# Substitutions in a minibinder against a Bacteroidota Rrf2 regulator

The target was an Rrf2 family transcriptional regulator from Bacteroidota.

Target sequence: MLTKKAKYAFKALIALARNEEKHPMLISDIAEKEQLPKKFLEAILLELKRSGYLGSKKGAGGGYYLLKQASEIKMSSIIRVIDGPIALLPCVSLNFYERCEECTETYCGIRDVMKDVRDATLKILGETSIADMVARENTLAPRLQNQDVPTVSTNNQPLESNGKSDIVDL

Starting binder: SLEAQYRYLAKKNPEMANVAISSYRLYREGKMSSEKLQKIFDALRRKDRKLDAGDEDAADDIQYRIWKVLNKYNQ

Predicted complex (target, then binder):
């Protein structure tokens, strides 16, 4: 199950990907844009930095910035860092494997099916980048949220959909 | 050699590896000179020494300077 911590990590990464011109981006700006608790976000950003996805700078003009291009940051990689196992059963986990005490793995029908579930899950999450999520959000963005500012979703705002031109190198 | 340095830096830790991989890719694609790549690898080694000394602020400063240089190649 995707935790709230992982959801916040994705929200933070999406905010960084959308706002590369503001990098390094302040924690307070990220928290404001995604409406996240600042202290919780601080812990998540540090974890992402320690895992090589973010850099940081202190002082005036400081904040966090992407060390990898948003197109190169896969959902599965972030989930593994933040939550750990992706598999529904420990005995089919690739990175957090635990042998099932109840069966012989080569003959377990439950494990065999759940291995297929894991593989299907990893295919989707392993092929979906932060840049892809930004693009999906741009497609899903409500036009009638009544905070609707026609200028906000304006047709001349390529920066909001931009995994393209503001790539932070890894 | 640059290849040997790349393989060493790519194995250090996630922060070092990500930067080394990105920089080496630009070099292999012909977008970055060997001289510039060598300077980036030298900076990564300085960053590693600052981390070993527990000076995270100095390491972060070095990483930020590398990031600014690499941004010029993504335009």

All structures and binding effects here are computed predictions, and experiments might show something different.

## Asp60Glu

With glutamate in place of the binder's Asp60, predicted binding resembled that of the starting design, which remained the running best. Both acids, on helix 4, formed a salt bridge with target Lys49 and a hydrogen bond to target Ser56. The pose shifted and binder Glu56 lost its bridge to target Arg50, but the longer acid seemed to be accommodated.

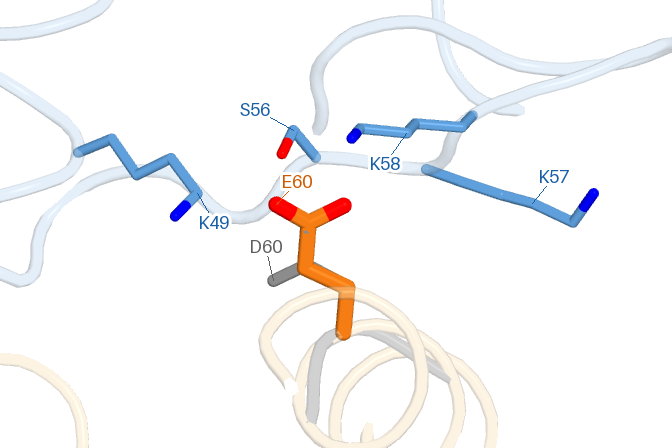
Glutamate (orange) in place of binder Asp60 (gray), with target Lys49, Ser56, Lys57 and Lys58 (blue). These views use one predicted model apiece and draw its polar contacts as dashes; the text counts only contacts that most of the models share.

## Arg25Lys, Asp57Ser, Leu70Phe, Asn74Val

Lysine in place of the binder's Arg25, serine of Asp57, phenylalanine of Leu70 and valine of Asn74 were together judged likely to be detrimental to binding. The mutant had no reliable pose. Serine could not have kept Asp57's salt bridge to target Lys58, although any of the substitutions might have contributed.

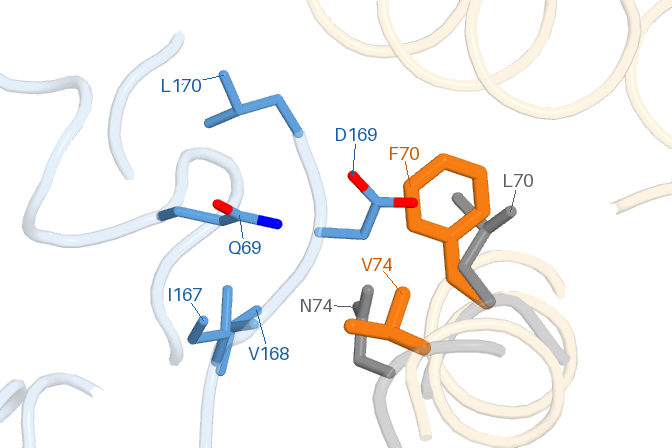
Valine in place of binder Asn74 and phenylalanine of Leu70, with target Gln69 and Ile167 to Leu170.

## Glu15Thr, Val19Ala, Ser22Asn, Asn71Gly

With threonine in place of the binder's Glu15, alanine of Val19, asparagine of Ser22 and glycine of Asn71, binding was expected to stay level, and the running best was kept. The original residues had at most grazed the target. In a shifted pose, Thr15 lay against target Leu67 and binder Ala43 against target Leu170, while the bridges to target Glu72 and Arg50 disappeared. Gains and losses may have cancelled.

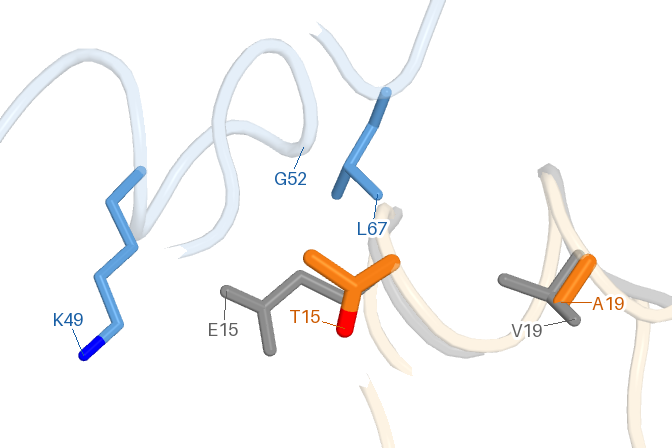
Threonine in place of binder Glu15 and alanine of Val19, with target Lys49, Gly52 and Leu67.

## Glu15Gln, Glu56Gln, Asp60Val, Leu70Ala

Given glutamine in place of the binder's Glu15 and Glu56, valine of Asp60 and alanine of Leu70, the mutant was expected to fall far short of the running best. Its position on the target was uncertain. Glu56 and Asp60 had paired with target Arg50 and Lys49, so removing the acids facing this basic patch was a plausible cause.

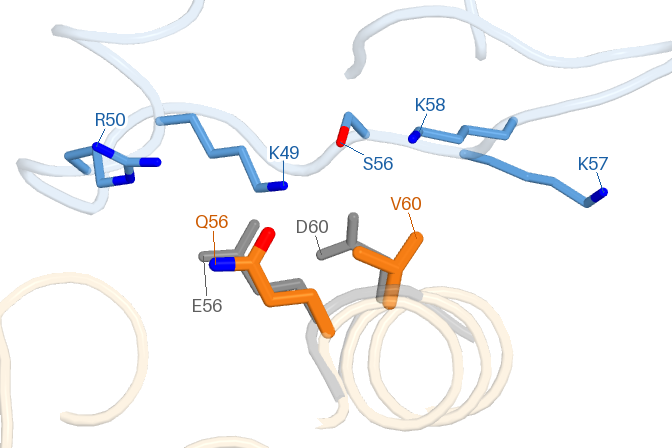
Valine in place of binder Asp60 and glutamine of Glu56, with target Lys49, Arg50 and Ser56 to Lys58.

## Asn18His, Arg25Lys, Asp57Ala, Tyr64Ile

Next to the running best, a mutant with histidine in place of the binder's Asn18, lysine of Arg25, alanine of Asp57 and isoleucine of Tyr64 was predicted to bind far worse. No dependable pose emerged. Tyr64 had nestled against target Pro24, Lys57 and Tyr65, a surface isoleucine might cover poorly, but the other three had also been interface residues.

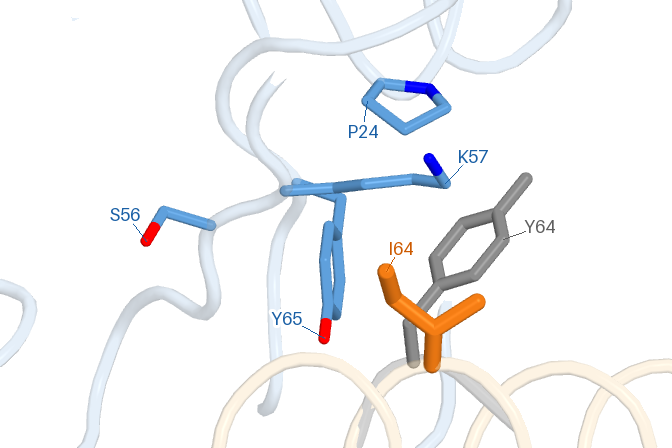
Isoleucine in place of binder Tyr64, with target Pro24, Ser56, Lys57 and Tyr65.

## Asn18Thr

With threonine in place of the binder's Asn18, predicted binding far surpassed that of the running best, and this mutant took over. On helix 2, asparagine had hydrogen-bonded to the backbone of target Gly52 and rested against target Lys68. Threonine did both in a shifted pose and also met target Leu67. Its hydroxyl and methyl groups probably suited a site where exposed backbone adjoined nonpolar surface.

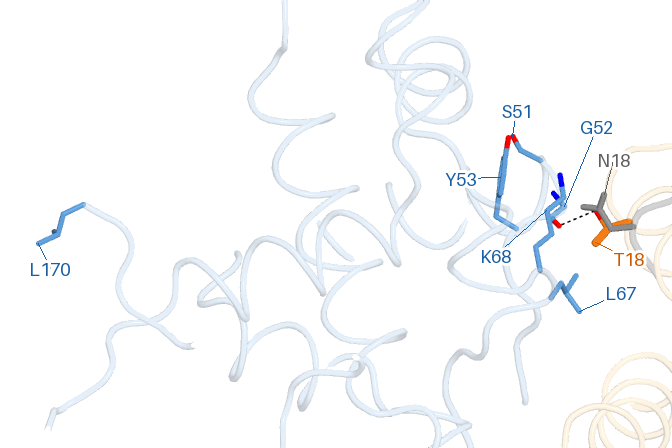
Threonine in place of binder Asn18, with target Gly52, Leu67 and Lys68.

## Pro14Leu, Glu56Val, Asp57Met, Tyr64Arg

Leucine in place of the binder's Pro14, valine of Glu56, methionine of Asp57 and arginine of Tyr64 were together predicted to be highly detrimental. The mutant could not be placed with confidence. It traded away the acids facing target Arg50 and Lys58 and put a positive charge where tyrosine had met target Lys57, perhaps making the interface too basic.

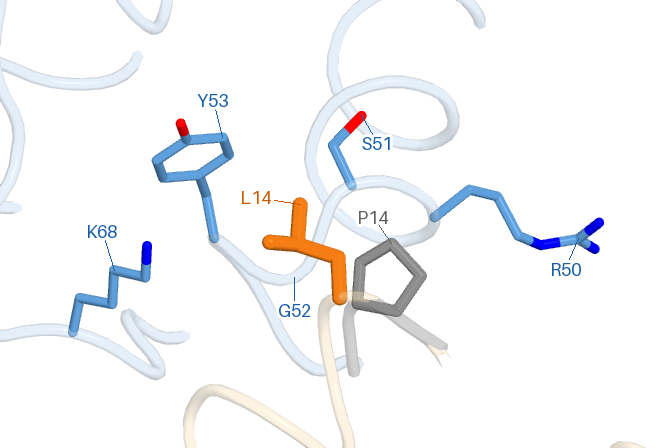
Leucine in place of binder Pro14, with target Arg50 to Tyr53 and Lys68.

## Pro14Lys

With lysine in place of the binder's Pro14, binding was expected to decrease relative to the running best. Like proline, lysine touched target Ser51, but binder Glu56 lost its bridge to target Arg50. Proline may have steadied the start of helix 2, or the added charge may have been unwelcome near that arginine.

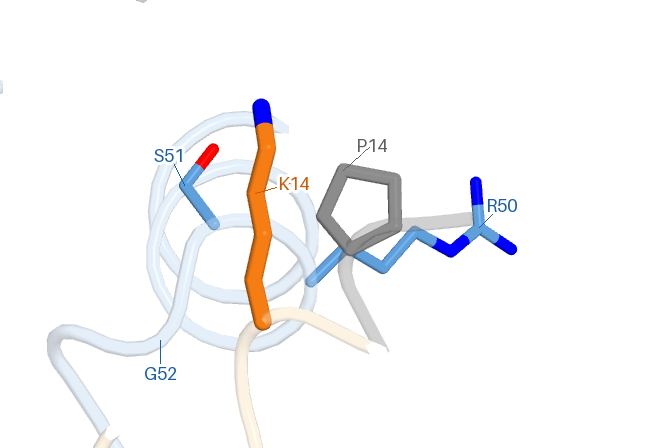
Lysine in place of binder Pro14, with target Arg50, Ser51 and Gly52.

## Val19Glu, Asp57Glu, Asp60Gly, Tyr64Phe

Given glutamate in place of the binder's Val19 and Asp57, glycine of Asp60 and phenylalanine of Tyr64, the mutant was expected to fall far below the running best. Its pose was unresolved. The changes at 57 and 64 were conservative, whereas glycine removed the partner of target Lys49 and could have loosened helix 4, making it a suspect, though an unproven one.

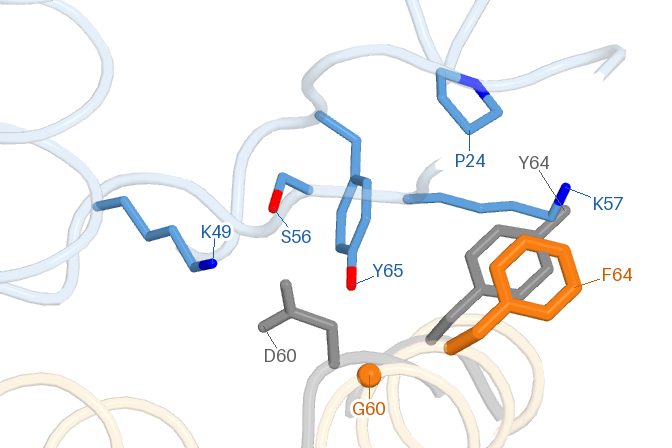
Phenylalanine in place of binder Tyr64 and glycine of Asp60, with target Pro24, Lys49, Ser56, Lys57 and Tyr65.

## Asp60Asn

Next to the running best, the mutant with asparagine in place of the binder's Asp60 was predicted to bind far worse. It gave no trustworthy pose. Asparagine matches aspartate in size and can still hydrogen-bond, but cannot form a salt bridge with target Lys49. Since glutamate had been tolerated earlier, the negative charge appeared to be what mattered.

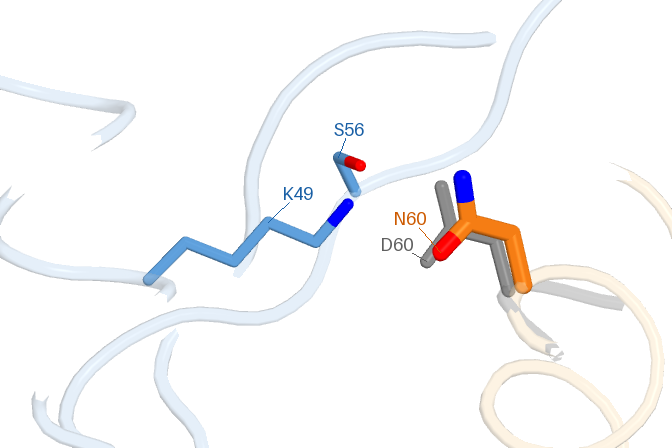
Asparagine in place of binder Asp60, with target Lys49 and Ser56.

## Gln63Lys

With lysine in place of the binder's Gln63, predicted binding trailed that of the running best by a wide margin. Glutamine had leaned from helix 4 onto target Leu67, whereas the mutant found no convincing pose. A positive charge was probably hard to accommodate beside that leucine, with target Lys49 also nearby.

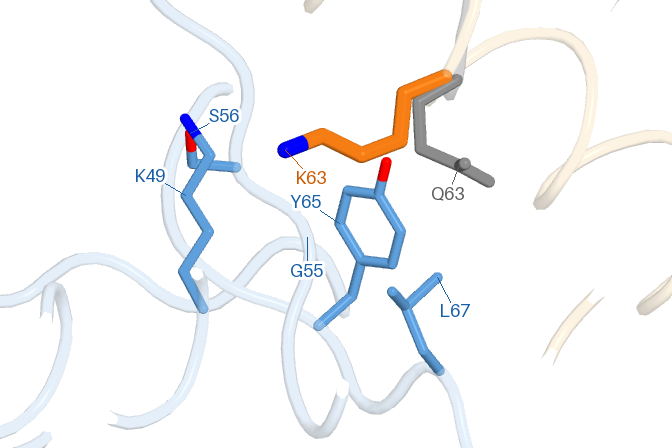
Lysine in place of binder Gln63, with target Lys49, Tyr65 and Leu67.

## Glu15Asp, Arg25Gln, Asp60Met, Gln63Arg

Aspartate in place of the binder's Glu15, glutamine of Arg25, methionine of Asp60 and arginine of Gln63 were together judged likely to harm binding greatly. The pose was again uncertain. Neutralizing position 60 and making 63 basic echoed the two preceding mutants, and glutamine also gave up Arg25's charge pairing with target Glu72.

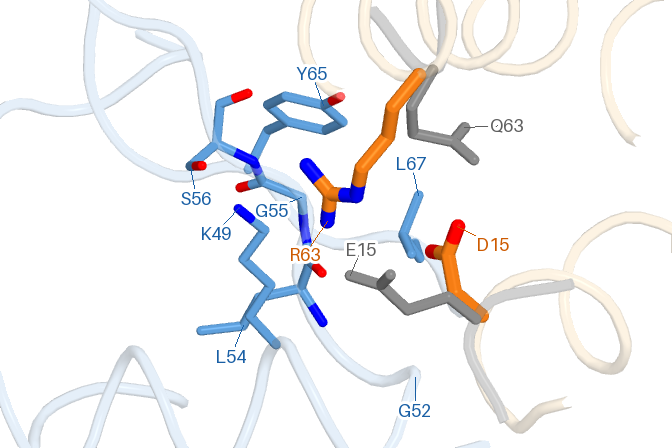
Arginine in place of binder Gln63 and aspartate of Glu15, with target Lys49, Gly52, Tyr65 and Leu67.

## Thr18Ile

With isoleucine in place of the binder's Thr18, binding was expected to decrease relative to the running best. The pose shifted, and isoleucine touched target Gly52, Leu67 and Lys68 but lacked the hydrogen bond to the Gly52 backbone. Both side chains are beta-branched, suggesting that nonpolar packing could not replace threonine's hydroxyl.

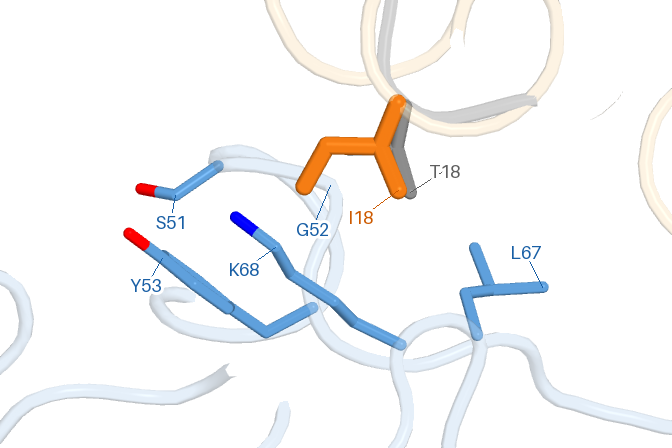
Isoleucine in place of binder Thr18, with target Gly52, Leu67 and Lys68.

## Lys11Arg, Met16Val, Asn71Thr, Lys72Phe

Given arginine in place of the binder's Lys11, valine of Met16, threonine of Asn71 and phenylalanine of Lys72, the mutant was expected to surpass the running best, and replaced it. None of these positions made lasting target contact before or after. Binder Thr18 exchanged packing against target Leu67 for Gly52, and binder Trp67 gained target Pro24 while losing its hydrogen bond to target Leu66. These rearrangements did not clearly explain the gain.

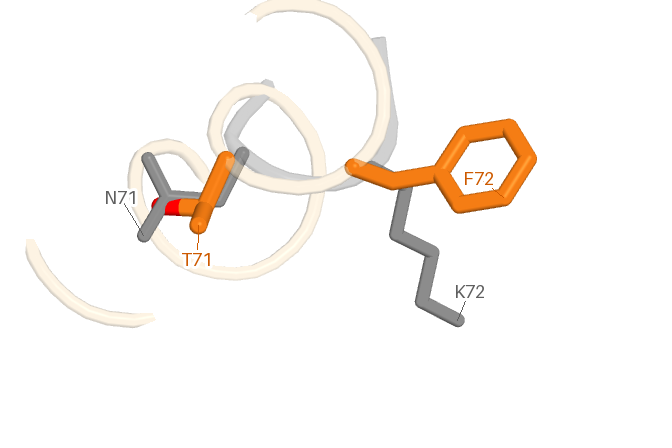
Phenylalanine in place of binder Lys72 and threonine of Asn71, with no target residue near enough to draw.

## Asn13Asp

Next to the running best, the mutant with aspartate in place of the binder's Asn13 was predicted to bind far worse. Neither residue, in the loop before helix 2, engaged the target steadily. Binder Val69 picked up a contact with target Val168, which left the drop unexplained.

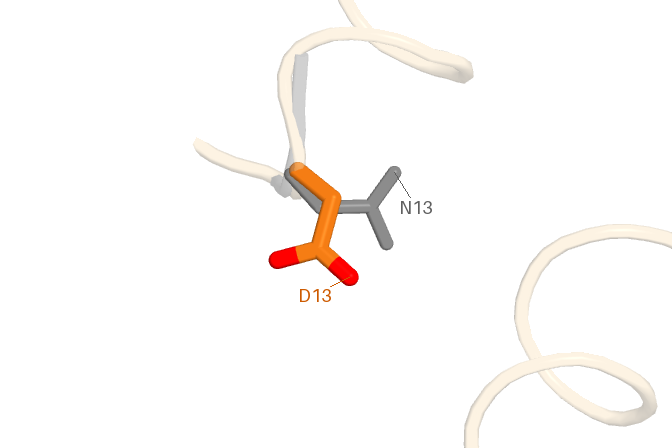
Aspartate in place of binder Asn13, with no target residue near enough to draw.

## Asn13Asp, Glu15Arg, Lys36Ile, Lys47Leu

With aspartate in place of the binder's Asn13, arginine of Glu15, isoleucine of Lys36 and leucine of Lys47, predicted binding surpassed that of the running best, and all four were carried forward. Asp13 brushed target Arg50, and Leu47 made no stable contact. Like glutamate before it, Arg15 lay against target Lys49 and Arg50, despite the like charge. Ile36, on helix 3, reached target Ile167, a hydrophobic contact that lysine had lacked and that may have helped.

Elsewhere, binder Thr18 regained target Leu67, binder Trp67 recovered its hydrogen bond, and the bridge to target Arg50 was lost. No single substitution could be credited, but the effect of Asp13 evidently depended on its companions.

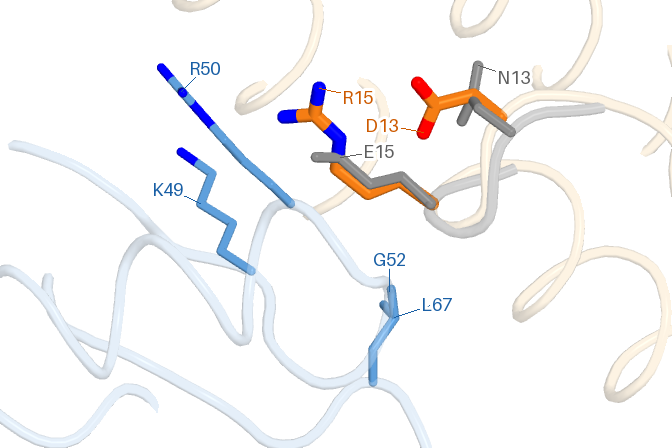
Arginine in place of binder Glu15 and aspartate of Asn13, with target Lys49, Arg50, Gly52 and Leu67.

## Asp13Gln, Pro14Lys, Ile36Tyr, Gln63Lys

Glutamine in place of the binder's Asp13, lysine of Pro14, tyrosine of Ile36 and lysine of Gln63 were together predicted to be severely detrimental. No reliable pose was found. Each lysine had already lowered predicted binding alone, so little could be concluded about tyrosine's fit against target Ile167.

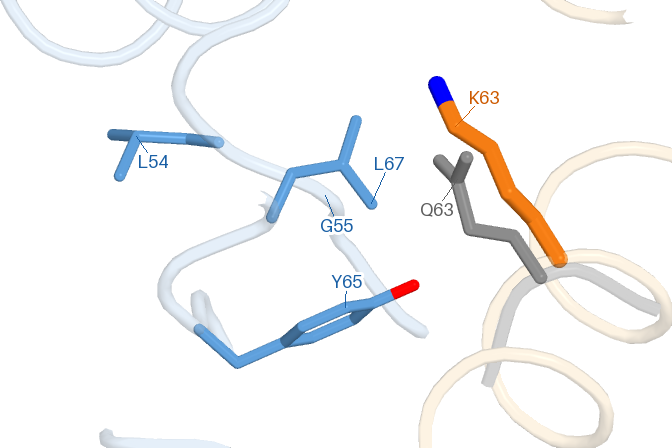
Lysine in place of binder Gln63, with target Leu54, Gly55, Tyr65 and Leu67.

## Arg15Tyr, Ser22Lys, Gln63Leu, Val69Arg

With tyrosine in place of the binder's Arg15, lysine of Ser22, leucine of Gln63 and arginine of Val69, binding was expected to decrease sharply. The mutant's placement was uncertain. Val69 had sat against target Asp166, Ile167 and Leu170, a largely nonpolar site that might reject arginine, though losing Gln63 could also have mattered.

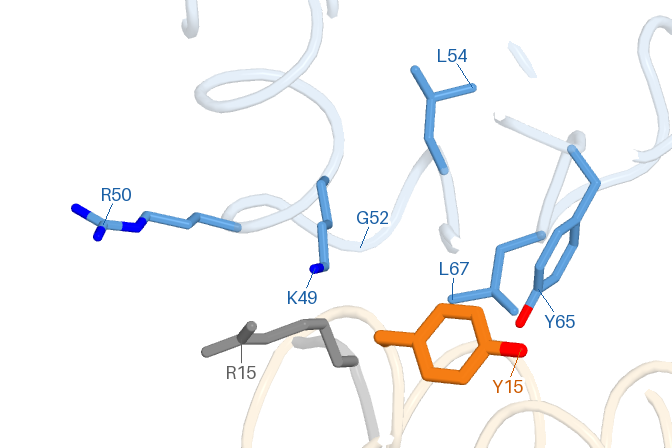
Tyrosine in place of binder Arg15, with target Lys49, Arg50, Tyr65 and Leu67.

## The overall best design

The best design combined Thr18 with Arg11, Val16, Thr71 and Phe72, and then Asp13, Arg15, Ile36 and Leu47. It was predicted to bind far better than the start, through a confidently modelled interface.

Final binder: SLEAQYRYLARKDPRVATVAISSYRLYREGKMSSEILQKIFDALRRLDRKLDAGDEDAADDIQYRIWKVLTFYNQ

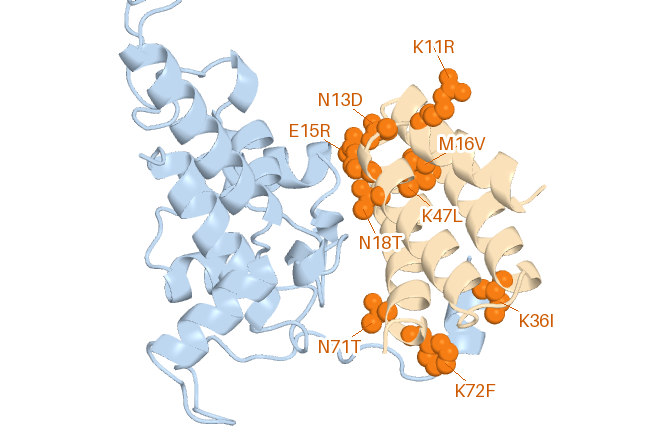
The final complex, with the target pale blue, the binder pale orange and substituted side chains as orange spheres.

## What the predictions favored

The clearest preferences were for an acid at binder position 60, facing target Lys49, and a small hydrogen-bonding residue at 18, where threonine best suited target Gly52, Leu67 and Lys68. Binder Gln63 and Pro14 were worth keeping against target Leu67 and Ser51.

Other features persisted without being tested singly. Binder Tyr64 and Trp67 laid aromatic rings around target Tyr65, while binder Arg25 and Asp57 paired with target Glu72 and Lys58. In the final model, binder Ile36, Ala43, Ile66, Val69 and Tyr73 offered nonpolar surface to Ile167 and Leu170 in the target's tail, and binder Lys68 bridged to target Asp166.

The predictions argued against neutralizing binder position 60, placing lysine at 14 or 63, giving up the hydrogen bond at 18, or introducing Asp13 on its own.